The target is ENY2, a transcription and mRNA export factor, here from a land plant. Its binding site runs across several helices, with hydrophobic patches bordered by lysines and arginines.

Target sequence: MRPSINRPPTPEAEEDQEKEPTLQEIINIKLIESGEKERLKELLRERLTECGWRDEMKALCRAFTRKKGRNNVTVDDLVHVITPKGRASVPDSVKAELLQRIRTFLVSAAL

The starting design is a 64-residue minibinder with two helices: MIINDKILKKSVLKIFNSAINYGLALVVAYVYYEQKEDSGKKGSKKDEEKLIEEVLKKFFDLFE

All structures and binding effects here are model predictions, and experiments might show something different.

Round 1 mutates binder glutamine 35 to methionine, and the predicted effect is negative. Gln35, on the first helix, hydrogen-bonds to target Thr65. Methionine lies against Thr65 and also reaches target Arg70 and Val73, but the added packing apparently does not repay the lost bond.

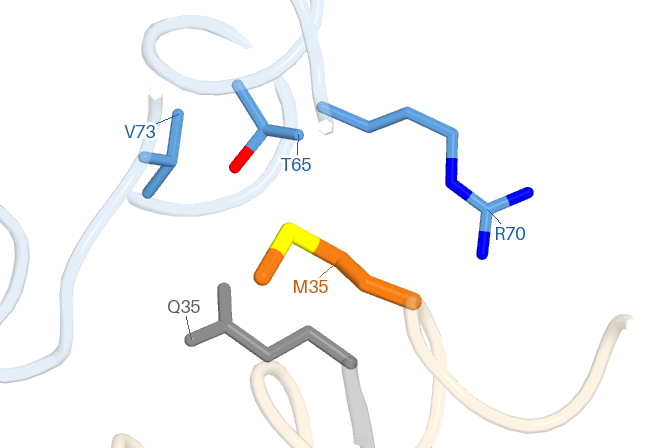
Glutamine 35 to methionine, with the old side chain gray, the new one orange, and target Thr65, Arg70 and Val73 blue. Only one of the repeated predictions is pictured each time, with dashes for its possible hydrogen bonds; the text follows the consensus of the predictions, so the two can differ.

Round 2 changes glutamate 34 to glutamine, which is expected to reduce affinity. Glu34 forms a salt bridge with target Arg62, whereas glutamine finds no lasting partner. The two side chains are similar in size, so the charge is probably what matters.

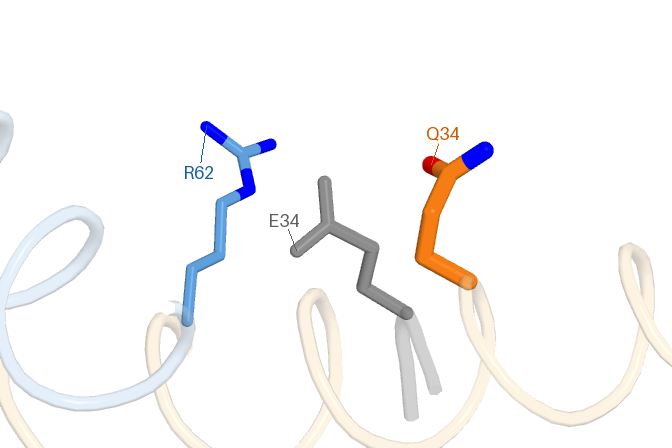
Glutamate 34 to glutamine beside target Arg62.

In round 3, serine 11 to glutamine leaves predicted affinity about the same. Serine only grazes the target, while glutamine rests on target Ile27. Elsewhere, binder Asp38 loses its salt bridge to target Arg70, perhaps offsetting the gain.

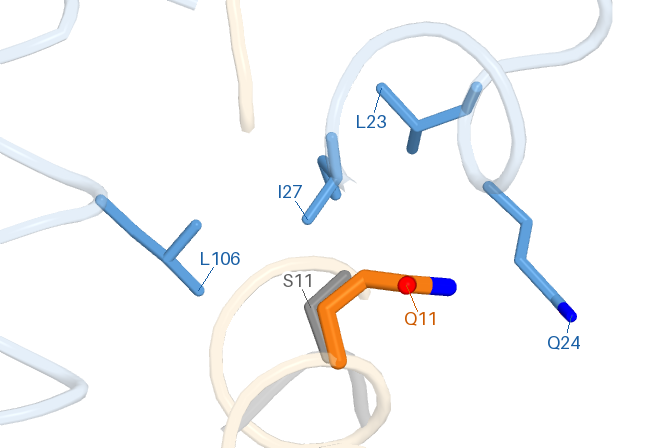
Serine 11 to glutamine near target Leu23, Gln24, Ile27 and Leu106.

Round 4 combines methionine 1 to tryptophan, isoleucine 7 to tyrosine, leucine 51 to isoleucine and phenylalanine 63 to tyrosine. The predicted effect is negative. Tyr7 settles against target Leu23, but Trp1 holds no stable contact and Ile51 only brushes target Val75. Tyr63 gives up the packing phenylalanine has with target Lys37, Leu40 and Lys41. The second helix seems to loosen, though no one mutation can be blamed.

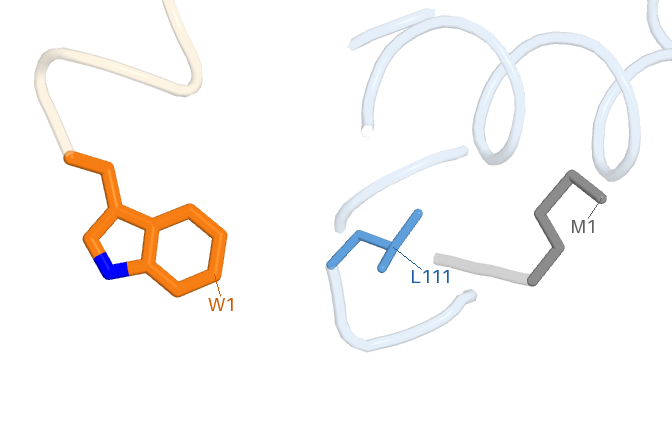
Methionine 1 to tryptophan near target Leu111, with the old binder overlaid on the new pose.

Tyrosine 32 to threonine, in round 5, is expected to reduce affinity. The ring lies against target Val75, which the shorter threonine scarcely reaches, suggesting that this position needs length. The starting design remains the incumbent.

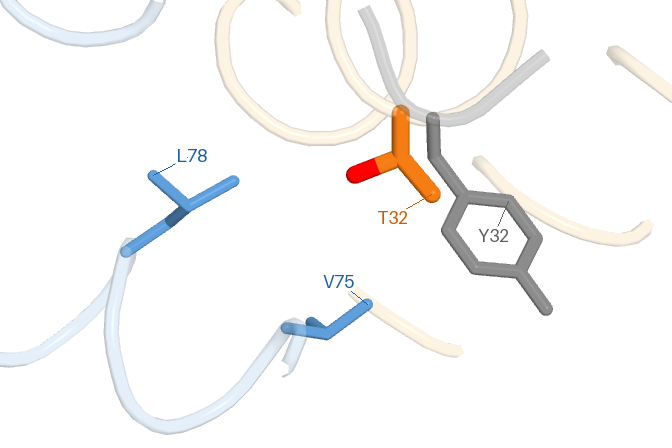
Tyrosine 32 to threonine near target Val75 and Leu78, with the old binder overlaid on the new pose.

Round 6 takes alanine 19 to valine, and the predicted effect is positive. Alanine, midway along the first helix, touches target Leu98; valine instead meets target Lys41 and Leu44. Its extra methyl groups plausibly fill space between the leucine and the lysine's hydrocarbon stem, although contacts also shift near the binder's N-terminus. This design becomes the incumbent.

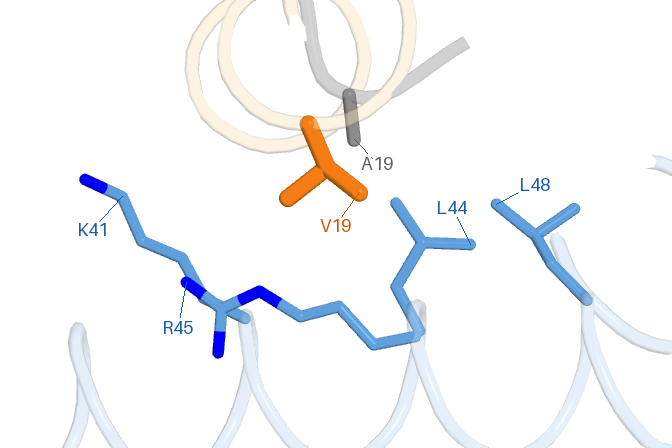
Alanine 19 to valine among target Lys41, Leu44, Arg45 and Leu48, with the old binder overlaid on the new pose.

For round 7, phenylalanine 59 to isoleucine, the predicted effect is neutral. The smaller residue loses most of the ring's contact with target Val79 and Ile82. Neighbouring binder Lys58 gains packing against target Val75 and Asp76, which may compensate. The incumbent keeps Phe59.

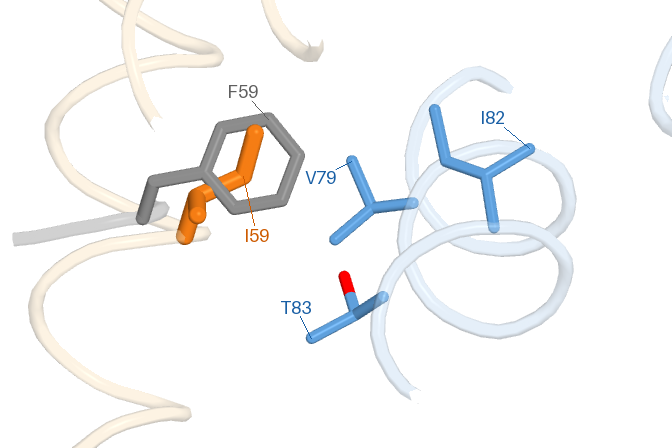
Phenylalanine 59 to isoleucine beside target Val79, Ile82 and Thr83.

Round 8 mutates lysine 9 to isoleucine, lysine 10 to tyrosine, phenylalanine 16 to tryptophan and tyrosine 30 to tryptophan. Together they are expected to reduce affinity sharply. Ile9 has no steady partner, while Tyr10 and Trp30 keep their predecessors' contacts. Trp16 trades target Arg87 for Leu44, and binder Ser18 loses its hydrogen bond to target Lys41. The larger ring may unsettle the central interface, but its effect is not isolated.

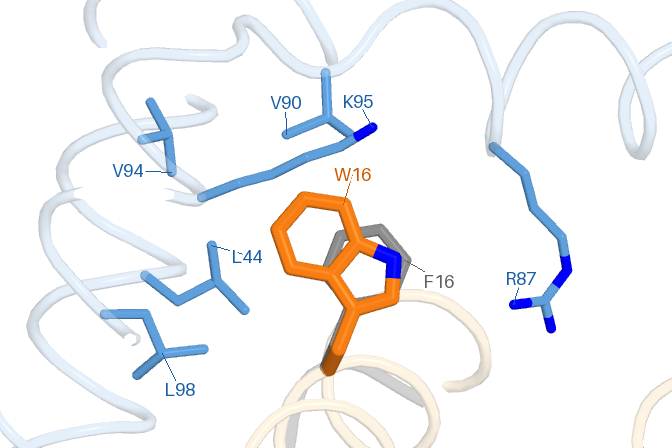
Phenylalanine 16 to tryptophan among target Leu44, Arg87, Val90 and Lys95.

Round 9 brings serine 18 to alanine, glycine 23 to valine, valine 27 to asparagine and tyrosine 30 to lysine. The predicted effect is strongly negative. The binder cannot be placed reliably, so only the old contacts offer clues. Alanine cannot keep serine's hydrogen bond to target Lys41, and valine might crowd target Trp53. Asparagine puts a polar group where Val27 meets target Met57 and Lys58, and lysine sets a like charge near the latter.

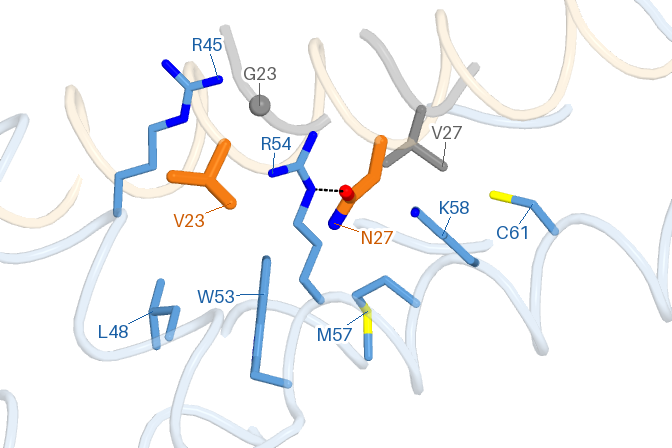
Valine 27 to asparagine and glycine 23 to valine, with target Trp53, Met57 and Lys58.

In round 10, lysine 14 to tyrosine is expected to reduce affinity greatly. The ring makes fuller contact with target Gln24 than lysine does. However, target Arg103 loses both its salt bridge to binder Asp5 and its packing with binder Leu8. The local contact does not explain the drop; a shift at this end of the helix might.

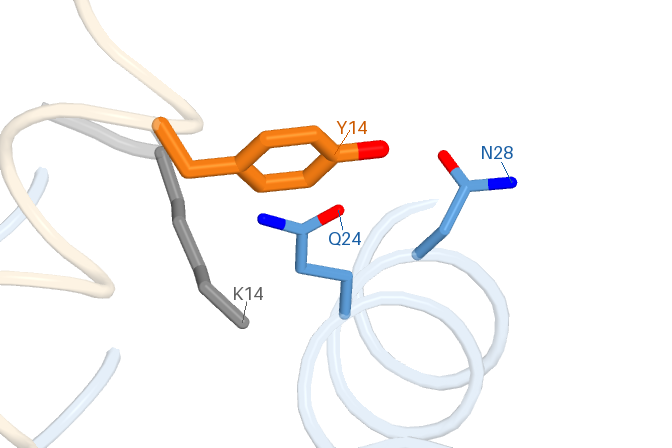
Lysine 14 to tyrosine near target Gln24 and Asn28, with the old binder overlaid on the new pose.

Round 11 combines isoleucine 3 to valine, leucine 24 to glycine, leucine 26 to glutamate and valine 31 to isoleucine. The predicted effect is positive. Glu26 forms a salt bridge with target Arg54, where the incumbent's leucine has no steady contact. Ile31 keeps target Lys58 and Cys61 and adds Arg62 and Leu78. Val3 stays on target Leu106, while Gly24 surrenders most of leucine's packing around target Trp53 and Ile82. The charge pair and the wider reach of Ile31 may outweigh that loss, though their shares are unknown. All four mutations are carried forward.

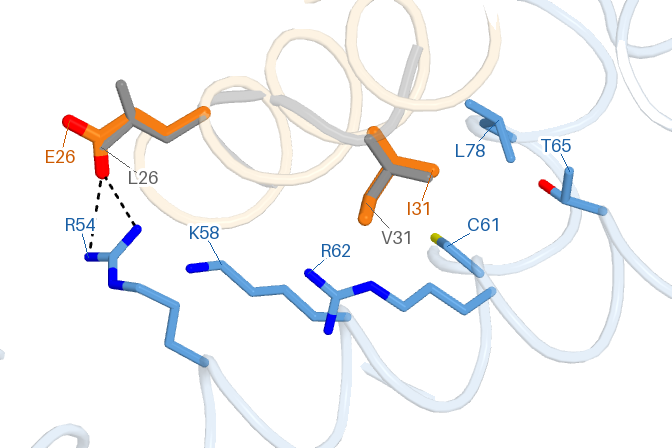
Valine 31 to isoleucine and leucine 26 to glutamate, with target Arg54, Lys58, Cys61, Arg62 and Leu78.

Round 12 changes isoleucine 15 to glutamate, valine 19 to leucine, isoleucine 31 to aspartate and leucine 62 to glutamine, with a strongly negative predicted effect. No trustworthy pose emerges. In the incumbent, Ile15 lies against target Lys37, Leu40 and Lys41, Val19 and Ile31 are also packed, and Leu62 is peripheral. Burying two carboxylates is a likely cost, even with basic target residues nearby.

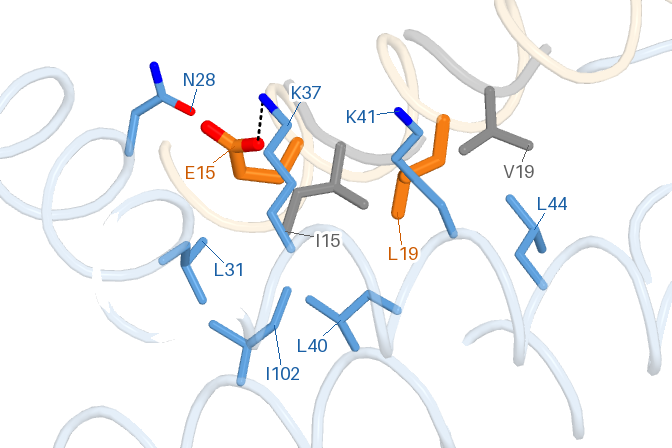
Isoleucine 15 to glutamate and valine 19 to leucine, with target Lys37, Leu40, Lys41 and Leu44.

Isoleucine 7 to glutamate, in round 13, makes little difference to predicted affinity. Glutamate keeps contact with target Leu23, though not Gln24, presumably through its methylene groups. The incumbent stands.

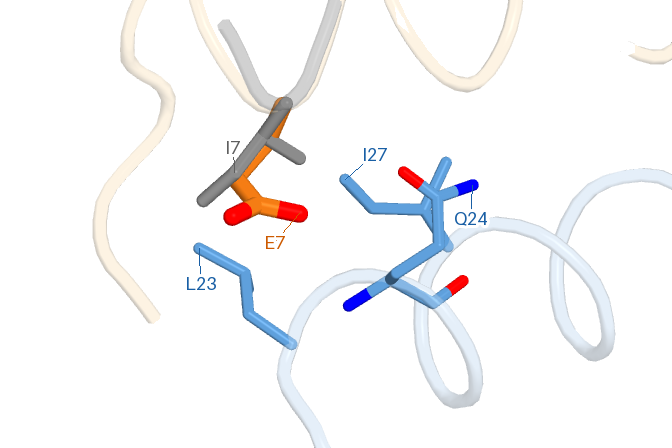
Isoleucine 7 to glutamate near target Leu23, Gln24 and Ile27.

Round 14 mutates valine 12 to phenylalanine, which is expected to enhance affinity. The ring retains valine's contacts with target Leu98, Leu99 and Ile102 and extends to Lys95. Binder Ile15 and Phe16 also gain contacts, with target Ile102 and Leu98 respectively. This hydrophobic patch seems to have room that valine leaves unfilled. Phe12 joins the incumbent.

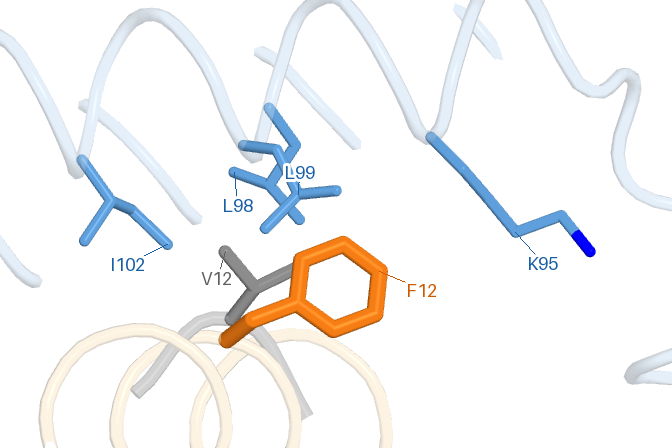
Valine 12 to phenylalanine among target Lys95, Leu98, Leu99 and Ile102.

Round 15 brings valine 3 to tryptophan, lysine 10 to asparagine, isoleucine 31 to tryptophan and lysine 36 to glutamine. The predicted effect is neutral. Trp3 hydrogen-bonds to the backbone of target Leu106, Asn10 to target Gln24 and Trp31 to target Thr65, while Gln36 stays free. Against this, binder Ser18 loses its bond to target Lys41, and binder Lys14 approaches the like charge of target Lys37. Gains and losses may cancel, and none of the mutations is kept.

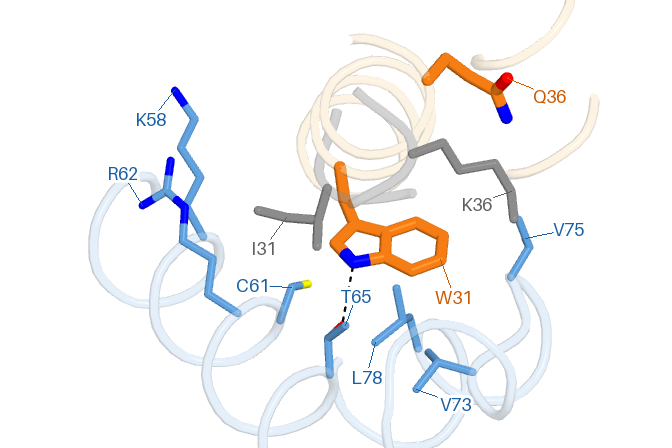
Isoleucine 31 to tryptophan and lysine 36 to glutamine, with target Cys61, Thr65, Val73 and Leu78.

In round 16, leucine 51 to aspartate is expected to reduce affinity severely. Leu51, on the second helix, covers target Val75, and aspartate loses that contact. A short, charged side chain suits this nonpolar spot poorly and may also destabilize the binder's helix.

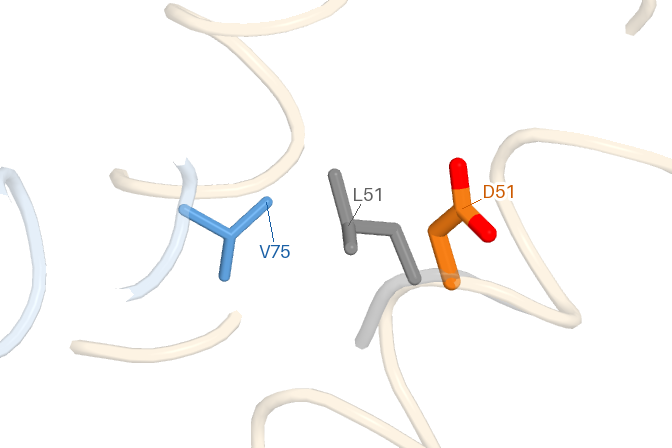
Leucine 51 to aspartate beside target Val75.

Round 17 tries isoleucine 7 to glutamate on the incumbent that now carries Phe12, and predicted affinity is essentially unchanged. Either side chain rests against target Leu23 and Ile27, suggesting an edge position where a charge can stay in water. Ile7 is retained.

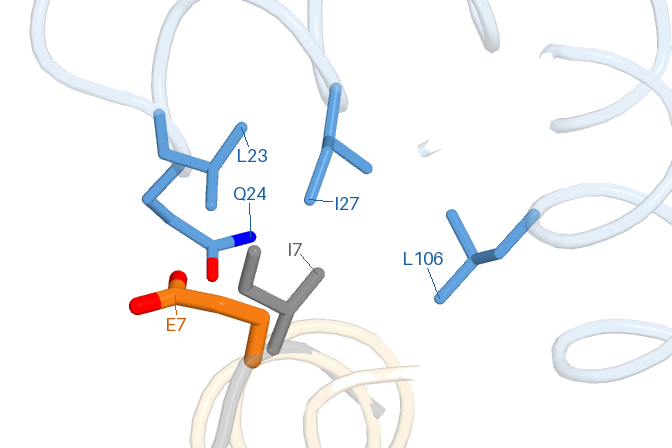
Isoleucine 7 to glutamate near target Leu23, Gln24, Ile27 and Leu106.

The best design is the incumbent from round 14, with a confidently modelled interface and a strongly positive predicted effect relative to the start. It carries isoleucine 3 to valine, valine 12 to phenylalanine, alanine 19 to valine, leucine 24 to glycine, leucine 26 to glutamate and valine 31 to isoleucine.

Final sequence: MIVNDKILKKSFLKIFNSVINYGGAEVVAYIYYEQKEDSGKKGSKKDEEKLIEEVLKKFFDLFE

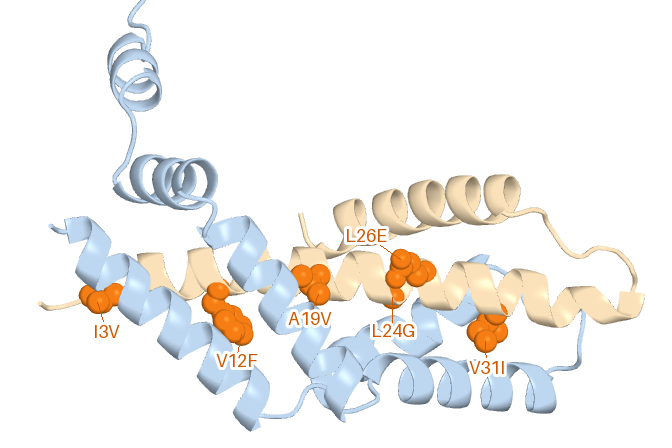
The final complex, with the target pale blue, the binder pale orange, and side chains that differ from the start as orange spheres.

For this target, the predictions favor a long helix with a well-filled hydrophobic face. The clearest gains are binder Phe12, against target Leu98, Leu99 and Ile102, and binder Val19, against target Lys41 and Leu44. Binder Ile15, Phe16, Val27 and Ile31 continue that face, although they are tested only in combinations. Target Val75 is best covered by large side chains, supplied by binder Tyr32 and Leu51.

Along the border, the predictions favor matched polar partners: binder Glu34 for target Arg62, a hydrogen-bonding Gln35 near target Thr65 and, less certainly, binder Glu26 for target Arg54 and binder Ser18 for target Lys41. They disfavor aspartate at binder position 51, tyrosine at 14, and probably acids at 15 and 31. Positions 7, 11 and 59 tolerate the substitutions tried. Added bulk or an extra contact is not enough to raise predicted affinity, so each mutation is best judged with the rest of the interface in view.